# Designing a nanobody against an Actinomycetota alcohol dehydrogenase

The target was a protein from Actinomycetota annotated as an alcohol dehydrogenase, possibly a single domain of it. The binder was a 112-residue nanobody.

Target sequence: MRSDQRLCTRNGCREEARVALTFQYANSVIWVDHLSDERRPQVYEFCEIHWNRFAPPTGWTLEDRRRTVVLPFVHRLAG

Starting nanobody: EVQLVESGGGLVQAGGSLRLSCVASGIISSNGLLAWYRQPPGNERDWVATIDASGTHYADSVKGRFTVSRDNAKNTLYLQMNSLEPEDTATYYCWDFQNDIWGQGTLVTVSS

Co-folded model of the target and the binder:
Amino acid sequence: MRSDQRLCTRNGCREEARVALTFQYANSVIWVDHLSDERRPQVYEFCEIHWNRFAPPTGWTLEDRRRTVVLPFVHRLAG
Amino acid sequence: EVQLVESGGGLVQAGGSLRLSCVASGIISSNGLLAWYRQPPGNERDWVATIDASGTHYADSVKGRFTVSRDNAKNTLYLQMNSLEPEDTATYYCWDFQNDIWGQGTLVTVSS
Repeated sequence: MRSDQRLCTRNGCREEARVALTFQYANSVIWVDHLSDERRPQVYEFCEIHWNRFAPPTGWTLEDRRRTVVLPFVHRLAG
Repeated sequence: EVQLVESGGGLVQAGGSLRLSCVASGIISSNGLLAWYRQPPGNERDWVATIDASGTHYADSVKGRFTVSRDNAKNTLYLQMNSLEPEDTATYYCWDFQNDIWGQGTLVTVSS
């Protein structure tokens, strides 16, 4: 039996959330992150199935930050 | 199954106003992300405005002139467009992120 605590945002989906999506409206970019400790209203959370099928709308790009290494003296590269 | 239908487009003179509607024929989230995009003739589809759980958001080119709103009882997303300019001429589309569906579009033509 699956926990009801943190479900996928896709309408009608009962799968557990795995990936966090944040819309950055000024630049038409969707940030992709690991789930944070606290669910936020502006952050959408997809299960693995819906994440694997997701494509951004035309004119928007995905910036996957889950595997980006951020160092104090190194510029983080998009994409 | 959810379908989105836009309406309210037409021909208007510069400086005029139009109100677009996007009616959903199905269940949409009351706090879900709904957005307006537009495709000017010969150009790609550009983001215009979004309403989501955090509020309303606007592209710089329409801030102060356009207002997005929703009526959850009617499953309807609105775009109030004021002070229209010829550069606002486009086909306007609504988008429901949580269902990943688009409407068919409504044409707005702004004449000088």

The site on the target combined strand residues, including Phe23, Tyr44 and Phe46, with loop residues such as Arg10, Tyr25, Gln42 and Trp60. Numbering runs sequentially along each chain, not by an antibody scheme, and CDR1 to CDR3 are the nanobody's binding loops.

All structures and changes in binding described here were computed, not measured at the bench. Each design mutated the parent sequence, meaning the best nanobody up to that point, and was compared with it.

## 1. Phe97→Ile

In CDR3, Phe97 lay against the target's Phe23, Tyr44, Phe46 and Phe54. Replacing it with isoleucine was expected to hurt, and no reliable binding arrangement emerged. Isoleucine is hydrophobic too, but its shorter, branched side chain probably covered these aromatic rings less well.

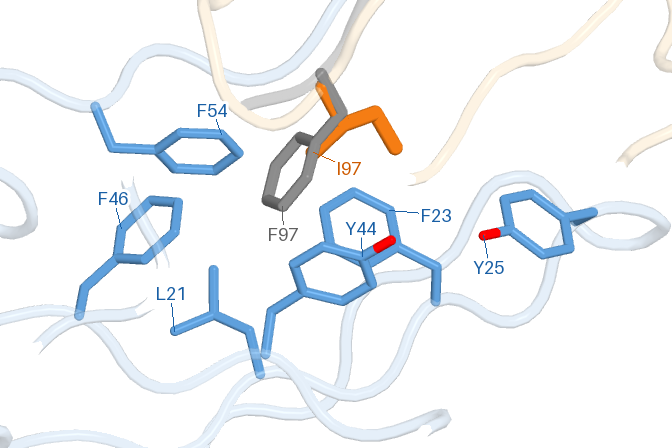
Phe97→Ile near target Phe23, Tyr44, Phe46 and Phe54, with the old side chain gray, the new one orange and target residues blue. Each close-up shows one of several predicted models, with close polar atoms joined by dashes; the text counts only contacts that most of the models share.

## 2. Phe97→Glu

The same ring, amid the target's aromatic cluster, was changed to glutamate. The modelled interaction got weaker, and the nanobody could not be placed with confidence. Burying a carboxylate costs it its surrounding water, and aromatic rings probably offered little in return.

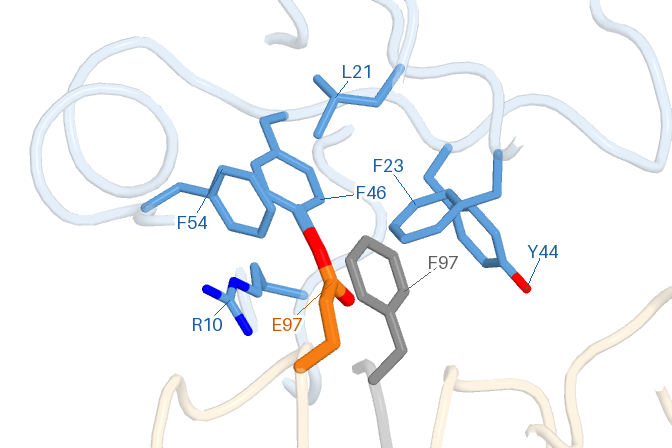
Phe97→Glu beside target Phe23, Tyr44, Phe46 and Phe54.

## 3. His57→Leu and Gln98→Phe

His57 in CDR2 rested on target Tyr25, while Gln98 in CDR3 touched target Thr9 and hydrogen-bonded to its backbone. With leucine and phenylalanine in their places, the modelled interaction became much stronger, and this design became the parent sequence.

The nanobody shifted on the target. Phe98 met Arg10 and the aromatic cluster of Phe23, Tyr44, Phe46 and Phe54, while Leu57 lay against Tyr25 and Gln42. Nanobody Asn31 gained a hydrogen bond to target Asn11, although Asp52 lost its bond to target Tyr25. Added hydrophobic burial was a plausible cause, but this design alone could not divide the credit between the mutations.

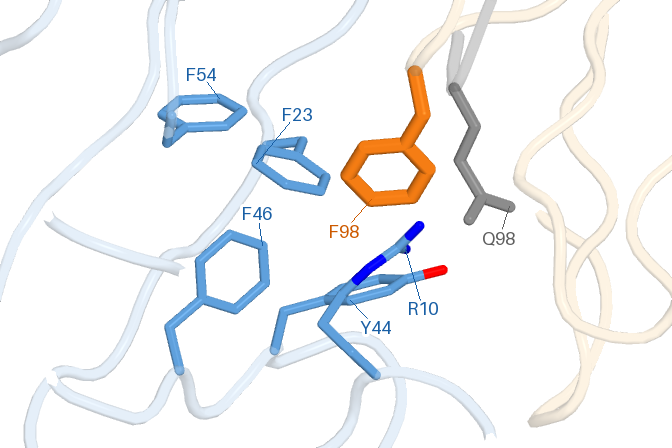
Gln98→Phe with target Arg10, Phe23, Tyr44, Phe46 and Phe54, the old binder superimposed on the new pose.

## 4. Leu57→Lys

Leu57, which contacted target Tyr25 and Gln42, became lysine. This was expected to hurt badly, and no dependable pose was found. A flexible, charged side chain was presumably a poor substitute for a compact hydrophobic one against the tyrosine ring.

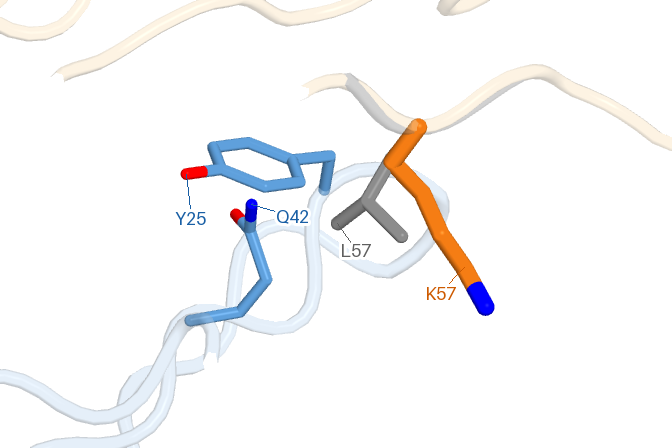
Leu57→Lys near target Tyr25 and Gln42, the variant superimposed on the earlier pose.

## 5. Asn31→Ser and Leu33→Phe

Both mutations fell in CDR1, where Asn31 hydrogen-bonded to target Asn11 and Leu33 nestled against target Phe23, Tyr25 and Tyr44. The modelled interaction weakened sharply, leaving the nanobody's position uncertain. Serine may have been too short to reach its partner, or phenylalanine too bulky for the space, but the effects could not be separated.

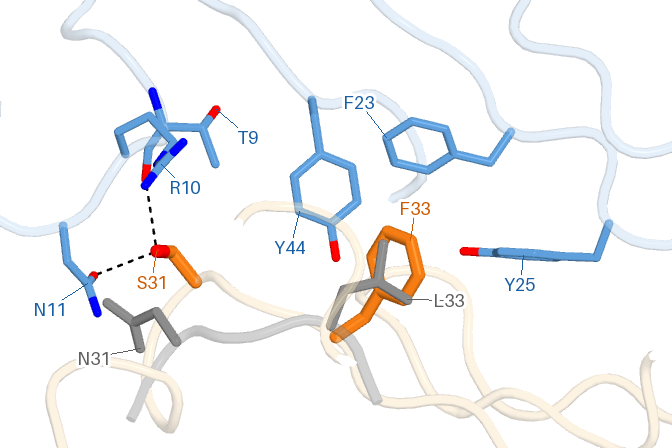
Asn31→Ser and Leu33→Phe with target Asn11, Phe23, Tyr25 and Tyr44.

## 6. Leu33→Pro and Phe98→Gln

Leu33 and Phe98 both touched target Phe23 and Tyr44, with Phe98 also covering Arg10, Phe46 and Phe54. Changing them to proline and glutamine was expected to hurt greatly.

Pro33 kept target Tyr25 and Tyr44 but lost Phe23. Gln98 retained only Arg10, to which its backbone hydrogen-bonded, and CDR2 lost hydrogen bonds to target Gln42 and Tyr44. Reduced coverage of the aromatic cluster was the likely problem, though either mutation could have contributed.

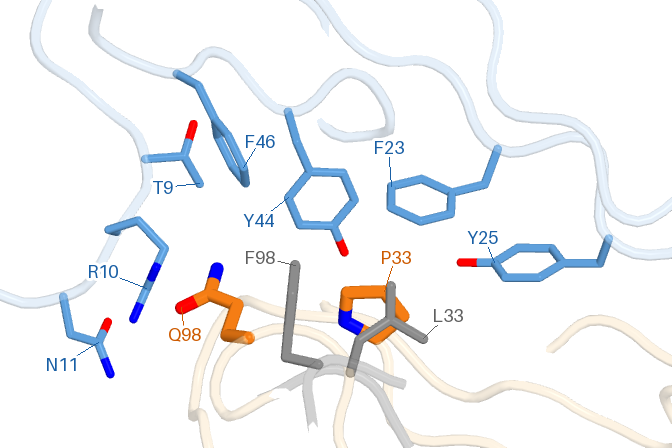
Leu33→Pro and Phe98→Gln with target Arg10, Phe23, Tyr25, Tyr44 and Phe46.

## 7. Phe98→Gln

Here Phe98 alone reverted to glutamine, removing the ring that lay on target Arg10 and the aromatic cluster. The modelled interaction was far weaker, with no convincing pose. This supported an important role for Phe98 in design 3, and showed that a large loss like that of design 6 did not require the proline.

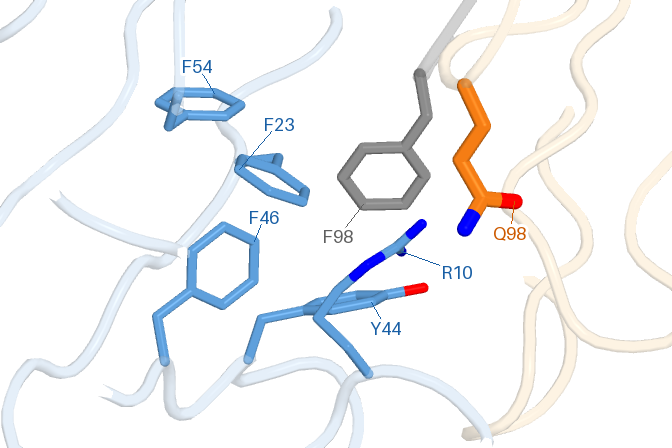
Phe98→Gln near target Arg10, Phe23, Tyr44, Phe46 and Phe54, the variant superimposed on the earlier pose.

## 8. Thr56→Phe

Thr56 in CDR2 only grazed target Gln42. Phenylalanine there was expected to hurt. The new ring found no lasting partner, and the loop's contacts rearranged: Asp52 traded hydrogen bonds to target Gln42 and Tyr44 for one to Tyr25, Ser54 lost its bond to the Gln42 backbone, and Ala53 reached Tyr44. The mutation apparently disturbed its neighbors without burying anything itself.

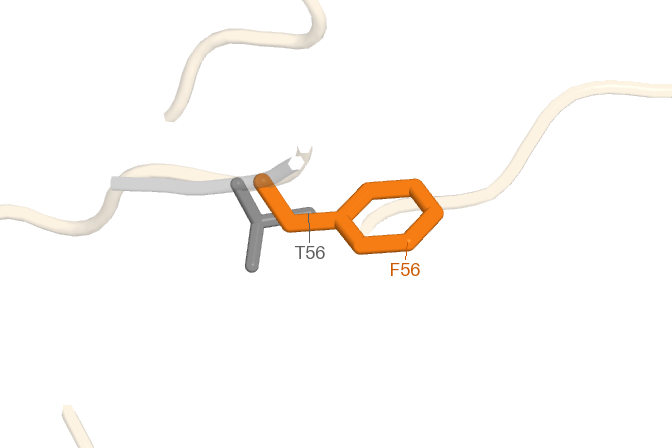
Thr56→Phe, with no target residue close enough to be drawn.

## 9. Phe98→Leu

Leucine replaced Phe98 at its place against target Arg10 and the aromatic cluster. The modelled interaction got much weaker, and no trustworthy complex resulted. Hydrophobicity alone thus seemed insufficient. A broad, flat ring can meet other rings and an arginine's guanidinium group in ways that leucine cannot.

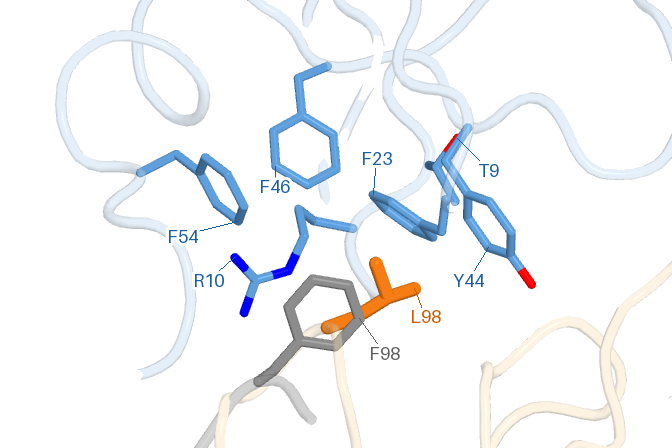
Phe98→Leu beside target Arg10, Phe23, Tyr44, Phe46 and Phe54.

## 10. Ala53→Tyr

Ala53 in CDR2 had no persistent target contact in the parent sequence. Tyrosine at this position was expected to help, and the mutation was carried forward.

Tyr53 lay against target Thr9, Val43 and Tyr44, hydrogen-bonded to the Val43 backbone, and used its own backbone to bond to Tyr44. Nanobody Asn31 and Gly32 also gained backbone bonds to Tyr44, while Asp52 lost its bonds to Gln42 and Tyr44. Tyrosine probably suited this partly polar surface because it offers both a ring and a hydroxyl group.

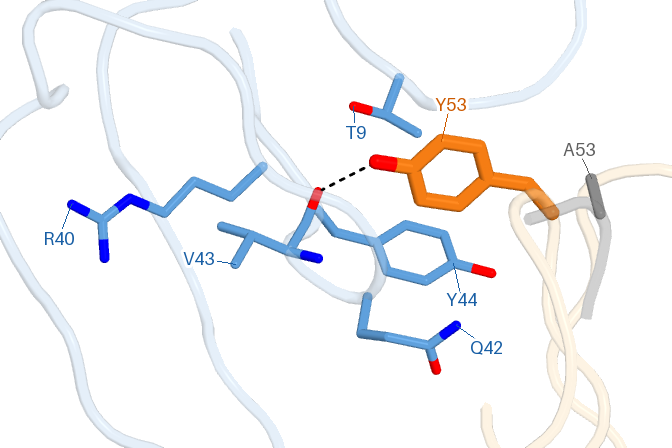
Ala53→Tyr with target Thr9, Arg40, Gln42, Val43 and Tyr44.

## 11. Leu57→Tyr

Leu57, still bridging target Tyr25 and Gln42, was exchanged for tyrosine. The result was a much weaker modelled interaction. Tyr57 kept Tyr25 but not Gln42, and nanobody Ser54 lost its hydrogen bonds to Gln42 as well. Together with design 4, this suggested that the position favored a moderately sized aliphatic side chain over a charge or a large ring.

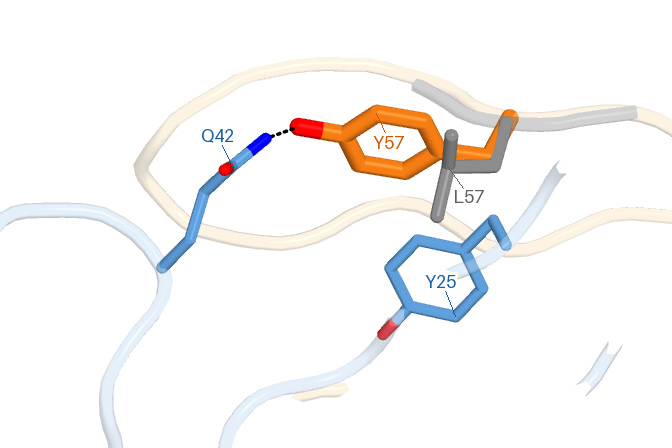
Leu57→Tyr near target Tyr25 and Gln42, the old binder superimposed on the new pose.

## 12. Asp52→Lys

Asp52 in CDR2 rested against target Tyr44. Reversing its charge with lysine was expected to hurt severely, and the nanobody had no well-defined placement. The longer side chain may have crowded the interface or upset the loop, although the original contact did little to explain so large an effect.

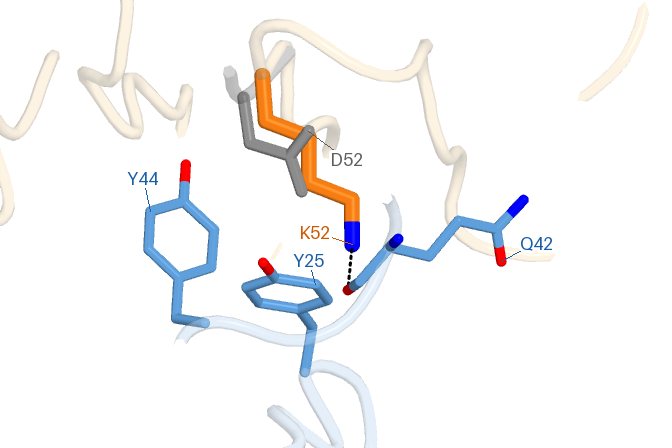
Asp52→Lys beside target Tyr25, Gln42 and Tyr44.

## 13. Thr50→Ser and Tyr53→Gln

In CDR2, Thr50 touched target Tyr25, and Tyr53 covered target Thr9, Val43 and Tyr44. With serine and glutamine substituted, the modelled interaction became far weaker.

Ser50 still reached Tyr25, but Gln53 held no stable contact, and nanobody Ser54 lost a hydrogen bond to target Gln42. Loss of the tyrosine ring was the likelier cause, consistent with design 10, but a contribution from Ser50 could not be excluded.

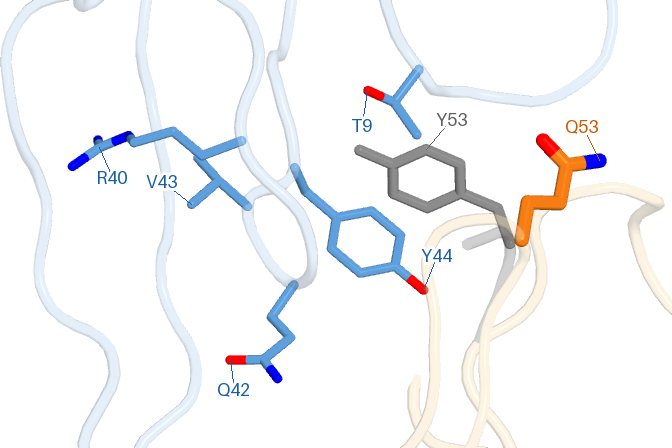
Tyr53→Gln with target Thr9, Arg40, Gln42, Val43 and Tyr44.

## 14. Phe98→Asn

Phe98, spanning target Arg10 and the aromatic cluster, became asparagine. This mutation was expected to hurt a great deal. Asn98 hydrogen-bonded to Arg10 but left the rings, and nanobody Asn31 lost contacts with target Thr9, Asn11 and Tyr44. As with glutamine, a polar amide apparently could not replace the aromatic packing.

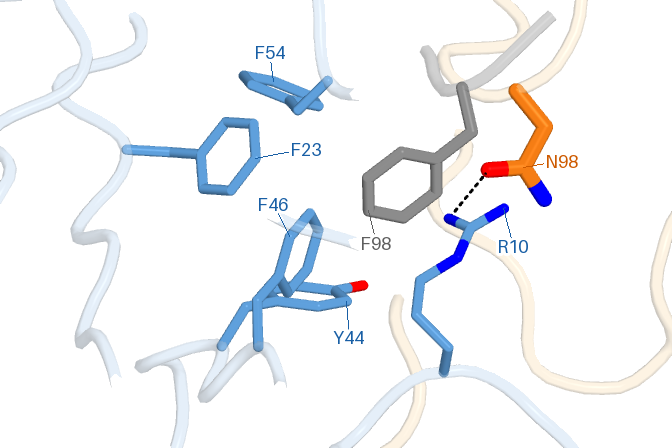
Phe98→Asn beside target Arg10, Phe23, Tyr44, Phe46 and Phe54.

## 15. Leu33→Gly and Phe97→Met

Leu33 lay on target Phe23, Tyr25 and Tyr44, while Phe97 by now contacted target Phe23, Ile30, Phe54, Pro57 and Trp60. Glycine and methionine at these positions weakened the modelled interaction.

Gly33 made only a backbone hydrogen bond to Tyr44. Met97 took up the rings that leucine had touched, but gave up Ile30, Phe54, Pro57 and Trp60. It seemed to fill one gap by opening another, though neither mutation was tested alone.

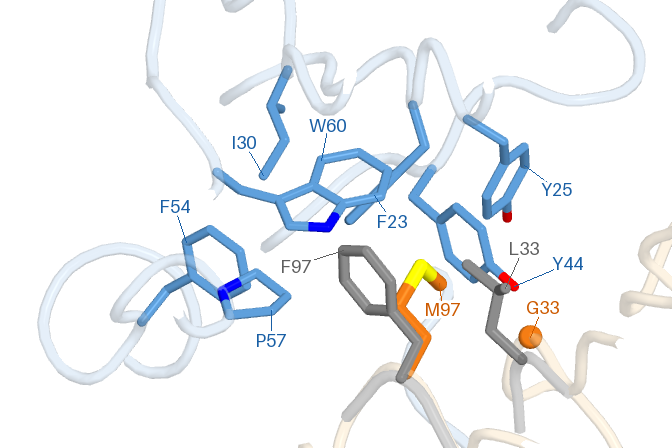
Leu33→Gly and Phe97→Met with target Phe23, Tyr25, Ile30, Tyr44, Phe54, Pro57 and Trp60.

## 16. Asn31→Asp

Asn31 in CDR1 touched target Asn11 and hydrogen-bonded to the Thr9 backbone and, through its own backbone, to Tyr44. With aspartate, the modelled interaction got stronger, and the design became the parent sequence.

Asp31 formed a salt bridge with target Arg10 and a hydrogen bond to the Asn11 backbone. Nanobody Ser30 also engaged Asn11, and framework Tyr37 bonded to the target's Tyr25 backbone, while Gly32 and Tyr53 lost backbone bonds to Tyr44. Since aspartate and asparagine are similar in size, charge complementarity was the likely source of the gain.

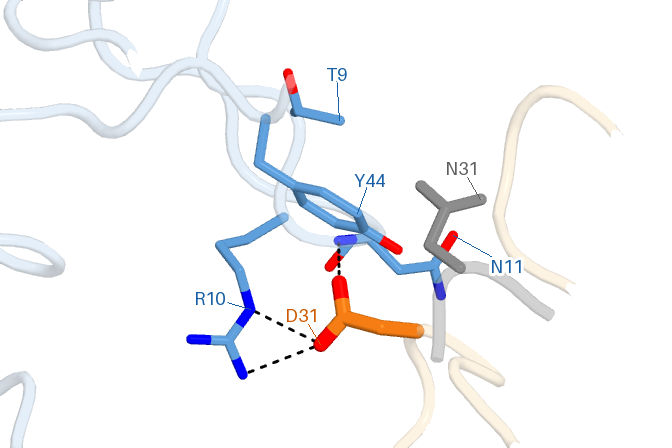
Asn31→Asp with target Thr9, Arg10, Asn11 and Tyr44.

## 17. Ser29→Leu and Gly55→Tyr

Ser29 in CDR1 only brushed target Arg10, as Gly55 in CDR2 did target Gln42. Enlarging them to leucine and tyrosine was expected to hurt heavily.

Leu29 found no consistent partner, whereas Tyr55 lay on target Pro41 and Gln42 and bonded to the Gln42 backbone. In CDR1, Ser30 lost target Asn11 and Asp31 no longer packed against Arg10. Those losses may have outweighed the new contacts, but could not be assigned to either mutation.

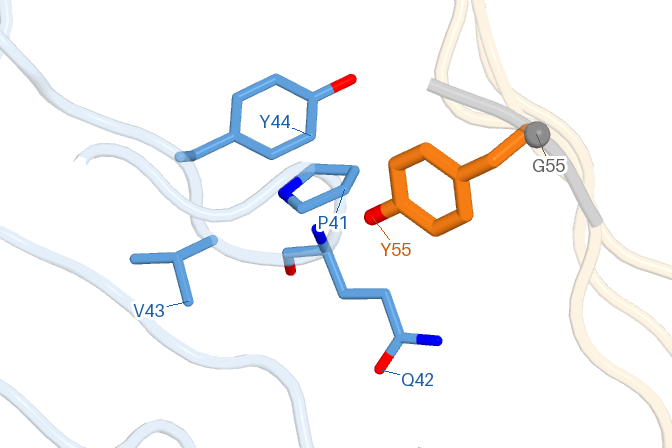
Gly55→Tyr with target Pro41, Gln42, Val43 and Tyr44.

## 18. Leu33→Gly and Thr50→Asp

Leu33 and Thr50 both touched target Tyr25, and Leu33 also met Phe23 and Tyr44. When they became glycine and aspartate, the modelled interaction weakened greatly.

Gly33 again offered only a backbone bond to Tyr44, Asp50 stayed against Tyr25, and nanobody Tyr53 lost a bond to the target's Arg40 backbone. Removing a hydrophobic side chain and placing a charge against a ring could each have been costly.

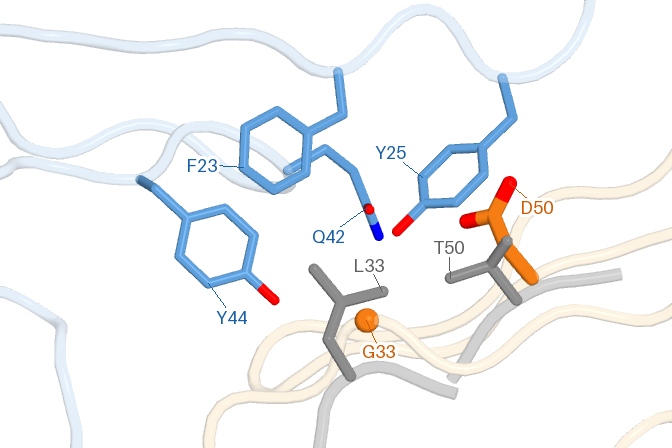
Leu33→Gly and Thr50→Asp with target Phe23, Tyr25, Gln42 and Tyr44.

## 19. Gly55→Arg

Gly55, at the fringe of target Gln42, was changed to arginine. The mutation was expected to hurt. Arg55 touched target Pro41 and bonded to its backbone, but nanobody Ser30, Leu33 and Tyr53 lost contacts with target Asn11, Tyr25 and Arg40, respectively. As in design 17, a large residue here came with losses elsewhere, perhaps because the loop needed glycine's small size or backbone freedom.

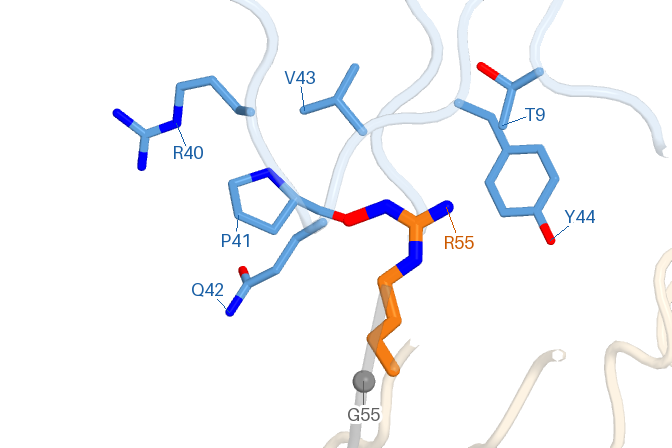
Gly55→Arg with target Arg40, Pro41, Gln42, Val43 and Tyr44.

## What the target favored

The best nanobody was design 16, carrying Asn31→Asp, Ala53→Tyr, His57→Leu and Gln98→Phe. Its modelled interaction was much stronger than that of the starting sequence, and its interface was predicted with confidence.

Final nanobody: EVQLVESGGGLVQAGGSLRLSCVASGIISSDGLLAWYRQPPGNERDWVATIDYSGTLYADSVKGRFTVSRDNAKNTLYLQMNSLEPEDTATYYCWDFFNDIWGQGTLVTVSS

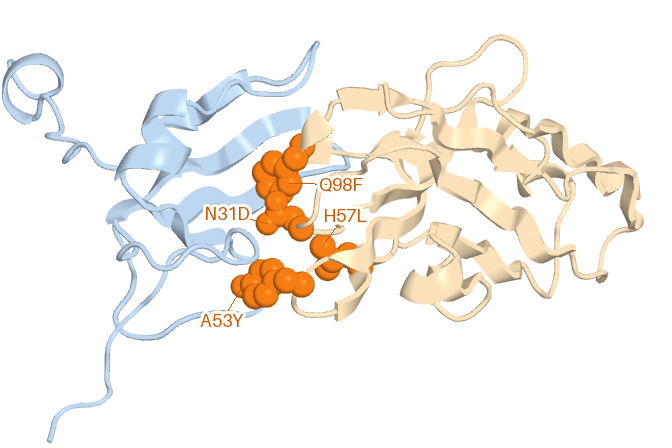
The final complex, with the target pale blue, the nanobody pale orange and side chains that differ from the start as orange spheres.

Above all, the predictions favored covering the target's aromatic surface. Nanobody Phe98 lay on target Phe23, Tyr44, Phe46, Phe54 and Arg10, and neither leucine nor an amide could replace it. Phe97 extended the coverage to target Tyr25, Pro57 and Trp60. Leucine suited nanobody position 57, against target Tyr25 and Gln42. Leu33 and Thr50 also stayed, although their replacements were only tested alongside other mutations.

Around this core, the predictions favored matched polar chemistry: aspartate at nanobody position 31 opposite target Arg10, and tyrosine at 53 to pack on target Thr9, Val43 and Tyr44 while bonding to the nearby backbone.

They disfavored giving up the rings at nanobody positions 97 and 98, placing lysine at 52 or 57, and adding bulk at 55, 56 or 57. New contacts tended to pay off in the models when their chemistry suited the target and the core remained covered.